Designing a nanobody against a PD-(D/E)XK nuclease family protein

The target is a PD-(D/E)XK nuclease family protein from Sphingomonadales: MSESPTKYRLSKSKIAAFEHCPRRLWLQVHRRHVGQFDPETLARFQFGHQVGHKALLAHPDGIMVDALPDMQAAIDRTTQLLAMAKPRPIFEATFLHDNVLCRVDILEPDGEGGWRAIEVKASPRVKPYQLADIATQVWIMRSCGVTISQAVIRHLESAPDWRRPDIAVVRFQDADVTRSMRRQLARRPNVAADANVSIRGAEVFRDTGEHCHKPFACEFRRYCALAQRAPLLAVLDAAVAGVTH

The starting nanobody, numbered sequentially along its chain, is: QVQLQQSGGGLVQAGGSLRLSCAASGRTLSSFTYGWFRQAPGKEREFVGGIEWFSGRTTYADSVRGRFTISRDDAKATVYLQMNSLKPEDTAVYYCATNLDIDSSFFEEDFEIWGQGTQVTVSS

Folding the sequences together gives this model.
Amino acid sequence: MSESPTKYRLSKSKIAAFEHCPRRLWLQVHRRHVGQFDPETLARFQFGHQVGHKALLAHPDGIMVDALPDMQAAIDRTTQLLAMAKPRPIFEATFLHDNVLCRVDILEPDGEGGWRAIEVKASPRVKPYQLADIATQVWIMRSCGVTISQAVIRHLESAPDWRRPDIAVVRFQDADVTRSMRRQLARRPNVAADANVSIRGAEVFRDTGEHCHKPFACEFRRYCALAQRAPLLAVLDAAVAGVTH
Amino acid sequence: QVQLQQSGGGLVQAGGSLRLSCAASGRTLSSFTYGWFRQAPGKEREFVGGIEWFSGRTTYADSVRGRFTISRDDAKATVYLQMNSLKPEDTAVYYCATNLDIDSSFFEEDFEIWGQGTQVTVSS
């Protein structure tokens, strides 16, 4: 077991993986190489990144926090931008709280000394899991002393043609989820604490089931089918990785 | 598991150009971020630049901005570092590294898979 603090760092996506399945989080941290993403999932990642980039165009005066090799430098840059006398939108604002890192898509001044947190999603409507996602971000930011007046999901106005997605015709709709995320917001400290314990402990095993496929396919579903009750031997780990190509 | 094979280093005169390659095995399907780092003798390893695989977004250290360009070839699962207007100060062992975490981070501590390194020597 590694004692390095950075090897066991969490993020918003890892908190989401934990809530999806505690074993999924553990595998992401300790045995990531046995995971397999379907080609359809990777295509959606690519489109999601394009959507995220396009959503920034609504904020031409925004400032990007570069992903520097020094996490503290990214956090410090974020602090400097938050303290500007004439605040501007911040892209990829970086925060760390209770070992959970987040990089916020868009943090927009509200005109009253506070900020709107805007999470961009490549879905045609707000989904329940997205409320937990933005709640994690708001919890981290407020814990770092940032006044967050609104939580917003910026999502697609309509479903794209998934056979031929065309970023040029993508349009957005903003949904204020400040109230609807409150239940999830209250849960964040306990979820984060449980996730932090989990990544430092032994693998948590679960029977395979419907949660391996819904709401979306888990990248470890094939591995877990072979290793439902115990880790496979190191030889089997190599064989599973080899089968994925 | 993803493995990184580096190539393209060597000796070049100041003002010259060189292209480094970093080929991933195990497919780009599981690699989300690539980074280039360098380490000169007696110095700490420093970040050169990086690329988010799926967006193509790049970032660069100030010391190389405008001279170095990172690109990718999806079909070959390969990341390139194009180095132009090379200076003797660019002499170092260059490493590519990849981050398998979907969070798309360029933080050095998040890179878990590293190439073996390739020497670049820039003579005056």

All structures here, and all verdicts on whether binding rises, falls or holds, come from computation rather than measurement.

In the binder's CDR3, L100 rests against target R32, D101 forms salt bridges with target K14 and R32, and E109 pairs with target R9. Would L100E/D101Y/E109Y make a stronger or a weaker candidate? Much weaker, the prediction suggests. The variant cannot be placed reliably on the target, perhaps because two acids that complement its positive charges are gone.

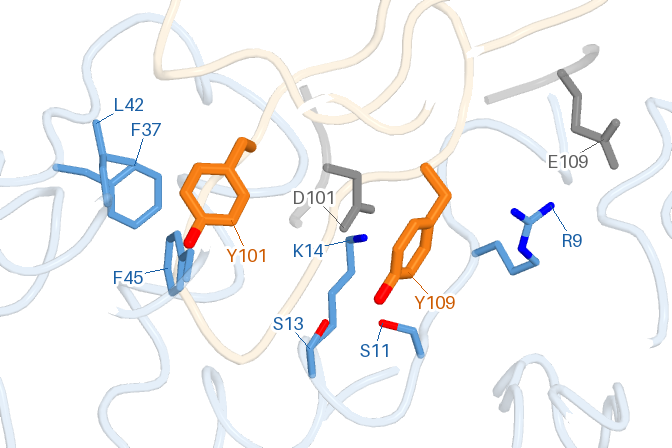
E109Y and D101Y are overlaid on the earlier pose near target R9 and K14, with old side chains gray, new ones orange and target residues blue. In every panel, a dashed line is a polar contact in that particular model; only those that persist from model to model count as bonds in the text.

Binder F32 in CDR1 touches target F37 and F45, I102 also meets that F45, and F107 nestles among target L68, P69, D70, M71, A74 and L101. Would F32Y/I102T/F107D hurt the binder's grip? Yes, predicted binding weakens sharply, and no dependable complex emerges. All three substitutions add polarity, and an aspartate seems especially ill suited to the mostly oily pocket around binder position 107.

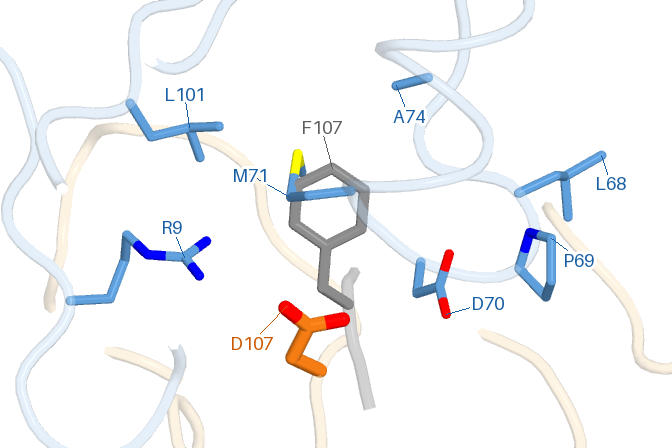
F107D is shown with target L68, P69, D70, M71, A74 and L101.

In CDR3, binder N99 has no lasting contact, F106 leans on target A67, and E108 makes a backbone-to-backbone hydrogen bond with target P69. Might N99T/F106L/E108R be expected to bind more poorly? No, it should bind better, and it becomes the parent sequence on which further variants are built. The new residues only graze the target, T99 at R32, L106 at A67 and L68, and R108 at P69. However, binder L100 gains target H33 and binder F107 gains target R103, so the benefit may lie in how the loop settles.

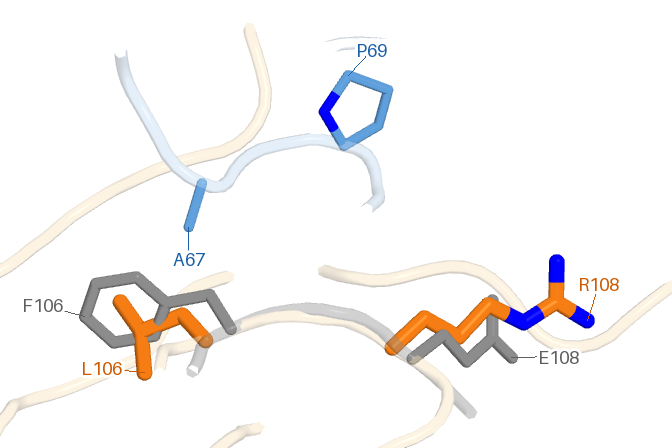
F106L and E108R appear beside target A67 and P69.

Binder F54 in CDR2 lies against F45, Q46 and H49 on a target helix, while E109 still pairs with target R9. Is predicted binding worse or better with F54K/E109F? Far worse, with no trustworthy pose. Placing a charge against the helix and removing a salt bridge could each be responsible.

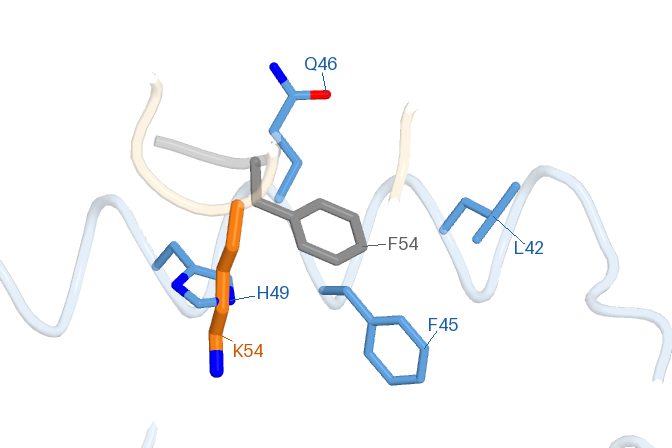
F54K is overlaid on the earlier pose beside target L42, F45, Q46 and H49.

Binder L100 now contacts target R32 and H33, and D101 and E109 retain their salt bridges to target K14, R32 and R9. Would L100W/D101Y/E109I be a stronger or a weaker candidate? Much weaker, it seems, as the model finds no convincing way to dock it. The same two acids are lost as in the first variant, and larger hydrophobic surfaces apparently cannot make up for them.

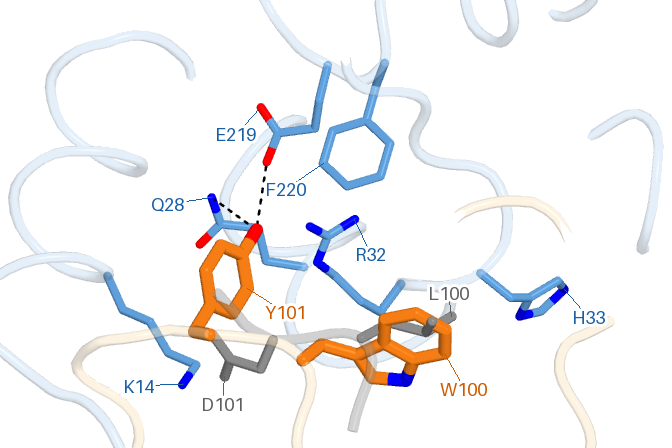
D101Y and L100W are shown near target K14, R32 and H33.

In the parent sequence, binder F32 has no stable contact, while CDR3 residues D110 and E112 form salt bridges with target R9 and R32, respectively. Would F32Y/D110Y/E112M loosen the binder's hold? Yes, a large loss is predicted. Binder Y32 finds no regular partner, Y110 lies against target R9 and L101, and M112 brushes target Y8 and V29. Despite small gains elsewhere, this packing looks like a poor exchange for two charge pairs.

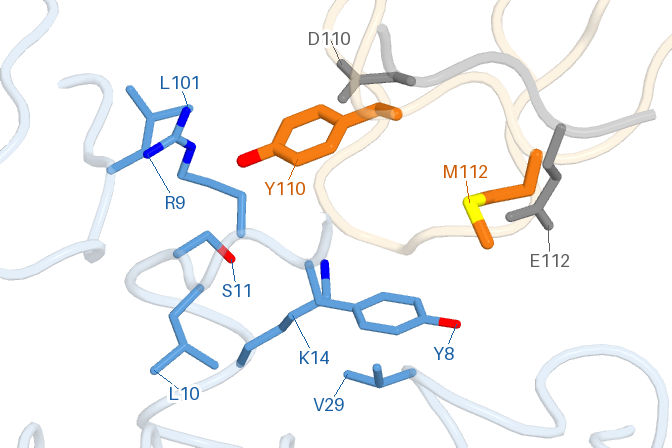
D110Y and E112M are shown with target Y8, R9, V29 and L101.

Binder S31 in CDR1 just reaches target L42, R57 in CDR2 just reaches target M64, and E109 pairs with target R9. Might S31I/R57V/E109M be expected to bind more poorly? Yes, far more poorly, and its position on the target is unresolved. E109 is the likeliest cause, since all four variants replacing it fare this way, though none changes it alone.

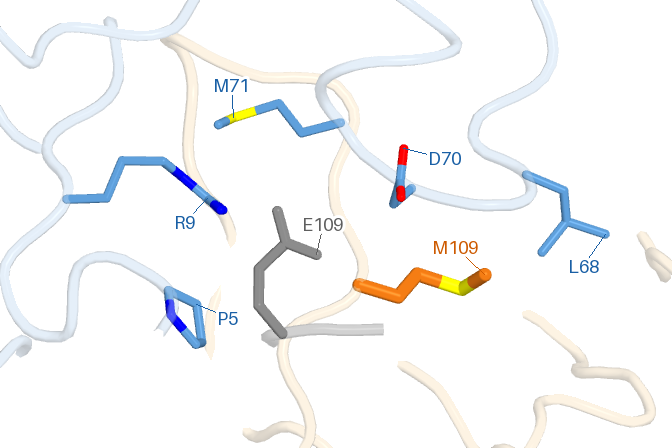
E109M is overlaid on the earlier pose near target R9, D70 and M71.

Binder S31 still skims target L42, and L100 sits against the helical target residues R32 and H33. Is modelled binding worse or better with S31D/L100P? Much worse, and no credible complex forms in the model. Proline may distort CDR3 right beside D101, while aspartate would bring a charge close to the target's leucine.

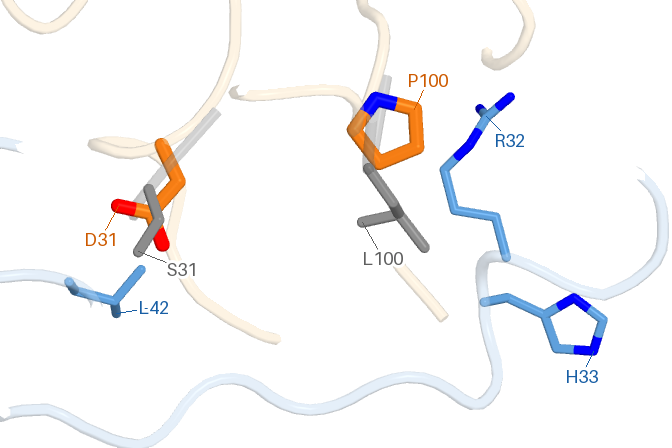
L100P and S31D appear with target R32, H33 and L42.

Binder R57 lightly touches target M64, L100 contacts target R32 and H33, and D103 hydrogen-bonds to target S11 and S13 while pairing with target K14. Would R57Y/L100V/D103G be a stronger or a weaker candidate? Far weaker, by prediction, again without a reliable pose. Glycine cannot supply any of the aspartate's side-chain bonds, and valine has less reach than leucine, so either may contribute.

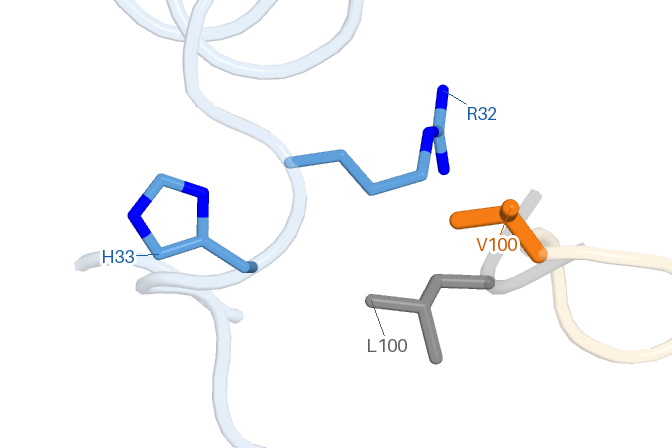
L100V is shown beside target R32 and H33.

In CDR1, binder L29 has no persistent contact in the parent sequence, and S31 only grazes target L42. Would L29S/S31T hurt the binder's grip? No, the predicted grip improves, and this variant becomes the parent sequence. Neither new residue holds a contact, but binder F32 and W53 both come to rest on target L42. The effect is probably indirect, perhaps a repositioning of the neighboring aromatic rings.

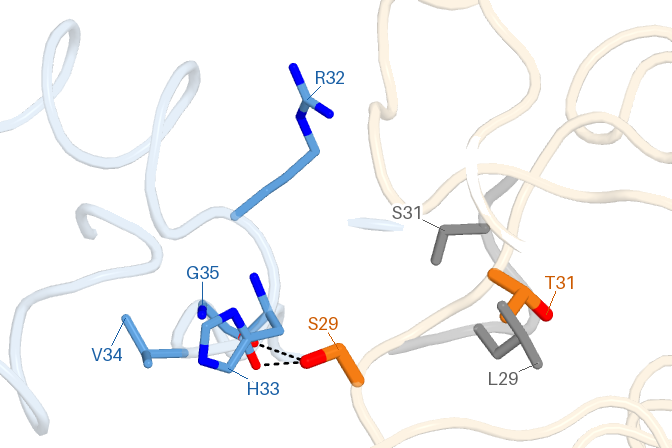
L29S and S31T are shown near target R32, H33, V34 and G35, with the old binder overlaid on the new pose.

Binder D101 bridges target K14 and R32, while S105, also in CDR3, brushes target A67. Might D101K/S105P be expected to bind more poorly? Yes, much poorer binding is expected. Binder K101 still touches target R32 but sits near the like charge of target K14, and P105 meets target L101 and R103. The pose shifts, gaining some contacts but costing binder D110 its salt bridge and F107 part of its pocket. Charge repulsion is a plausible cause, although the proline may share the blame.

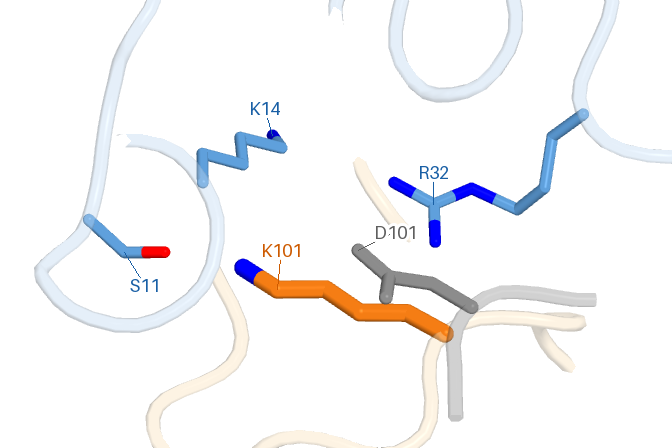
D101K is shown with target S11, K14 and R32.

At this stage binder F54 rests on target H49, L100 on target R32 and H33, and L106 lightly on target A67, L68 and P69. Is predicted binding worse or better with F54S/L100W/L106F? Far worse. Binder S54 and W100 keep the same partners and F106 settles on target L68, but binder F32 loses target F37 and L42. These contacts do not fully explain so large a drop, though serine offers the helix little nonpolar surface.

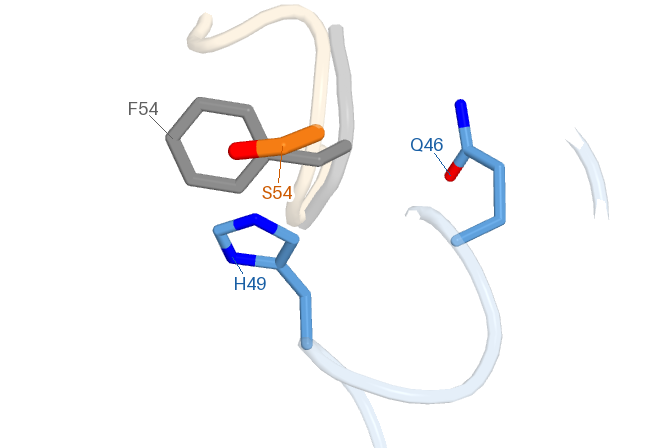
F54S appears beside target Q46 and H49.

Binder S29 and T99 make no lasting contacts, whereas D101 pairs with target K14 and R32. Would S29E/T99R/D101S be a stronger or a weaker candidate? Much weaker, it seems. The binder is modelled in a different pose, with E29 skimming target L42 and Q46, R99 hydrogen-bonding to the backbone of target A67, and S101 grazing target F45 and H49. The aspartate may be needed to hold CDR3 in place, since tyrosine, lysine and serine there all accompany large predicted losses.

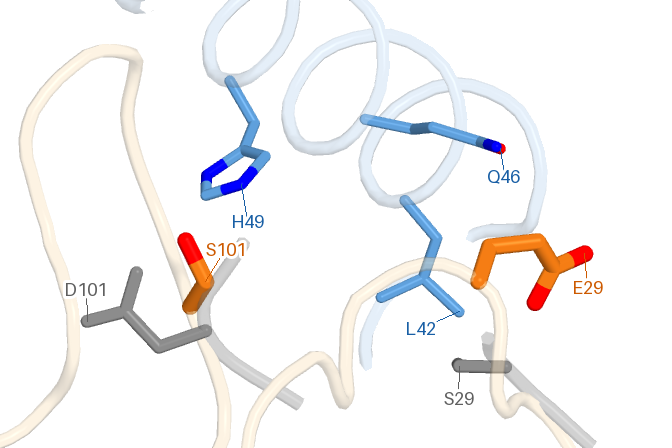
D101S and S29E are shown with target L42, Q46 and H49, with the old binder overlaid on the new pose.

In CDR1, binder S30 faintly touches target F37 and L42 and T33 has no regular partner, while F54 in CDR2 rests on target H49. Would S30L/T33A/F54L weaken the binder's hold? No, it is predicted to strengthen it, giving a new parent sequence. Binder L30 fits against target H33 and F37, L54 meets target F45 and Q46, and A33 stays out of contact. Binder W53 leaves target L42, but R27 gains a hydrogen bond to the target's H33 backbone, S55 reaches target H49 and E109 reaches target M71. The two leucines plausibly suit these aromatic surfaces, though their separate contributions are unknown.

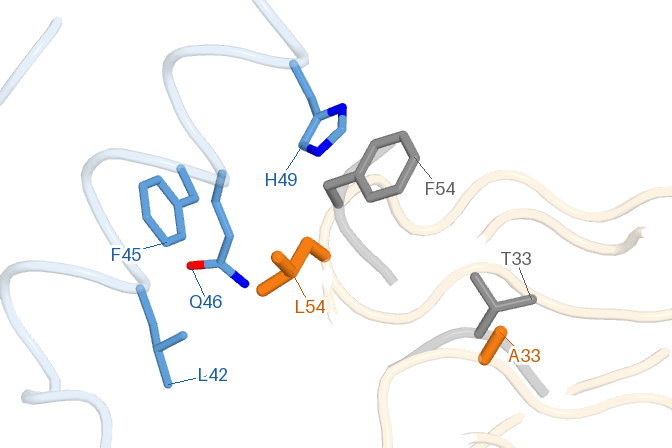
F54L and T33A are shown with target L42, F45, Q46 and H49.

Binder T59 in CDR2 leans on target L68, D101 bridges target K14 and R32, and F107 fills the pocket of target L68, D70, M71, A74, L101 and R103. Might T59G/D101Y/F107L be expected to bind more poorly? Yes, by a wide margin. Binder G59 hardly reaches the target, Y101 touches target R32 without any salt bridge, and L107 contacts only target R9 and M71. Binder D110 also loses its pairing with that arginine. Lost charge pairs and an underfilled pocket probably both matter.

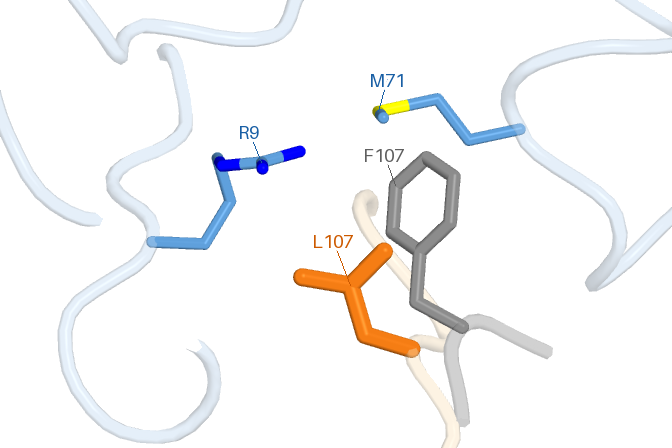
F107L is shown with target R9 and M71, with the old binder overlaid on the new pose.

The best design is therefore the last parent sequence, carrying L29S/S30L/S31T/T33A/F54L/N99T/F106L/E108R. It has a confidently modelled interface and is predicted to bind far better than the starting nanobody.

Its sequence is: QVQLQQSGGGLVQAGGSLRLSCAASGRTSLTFAYGWFRQAPGKEREFVGGIEWLSGRTTYADSVRGRFTISRDDAKATVYLQMNSLKPEDTAVYYCATTLDIDSSLFREDFEIWGQGTQVTVSS

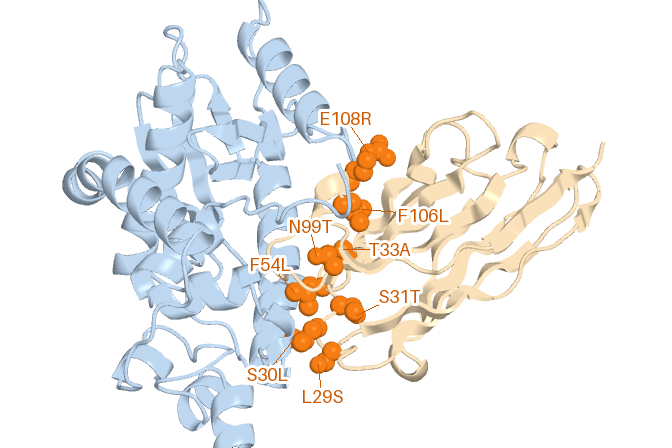
The whole final complex is shown with the target pale blue, the binder pale orange and side chains that differ from the start as orange spheres.

The predictions favor an acidic CDR3 facing the target's basic residues. Binder D101 pairs with target K14 and R32, D103 with target K14 and the nearby S11 and S13, E109 and D110 with target R9, and E112 with target R32. They also favor nonpolar packing around those charges: phenylalanine at binder 107 in the pocket lined by target L68, M71, A74 and L101, and leucines at binder 100 against target R32 and H33, at 30 against target H33 and F37, and at 54 against target F45 and Q46.

They disfavor neutralizing or reversing those acids, shrinking or charging F107, replacing L100, and putting lysine or serine at binder 54. Because substitutions always come in groups, these preferences are inferences, best supported for D101, E109 and L100. The predicted gains come from adjusting the surrounding positions while leaving the acidic anchors and F107 intact.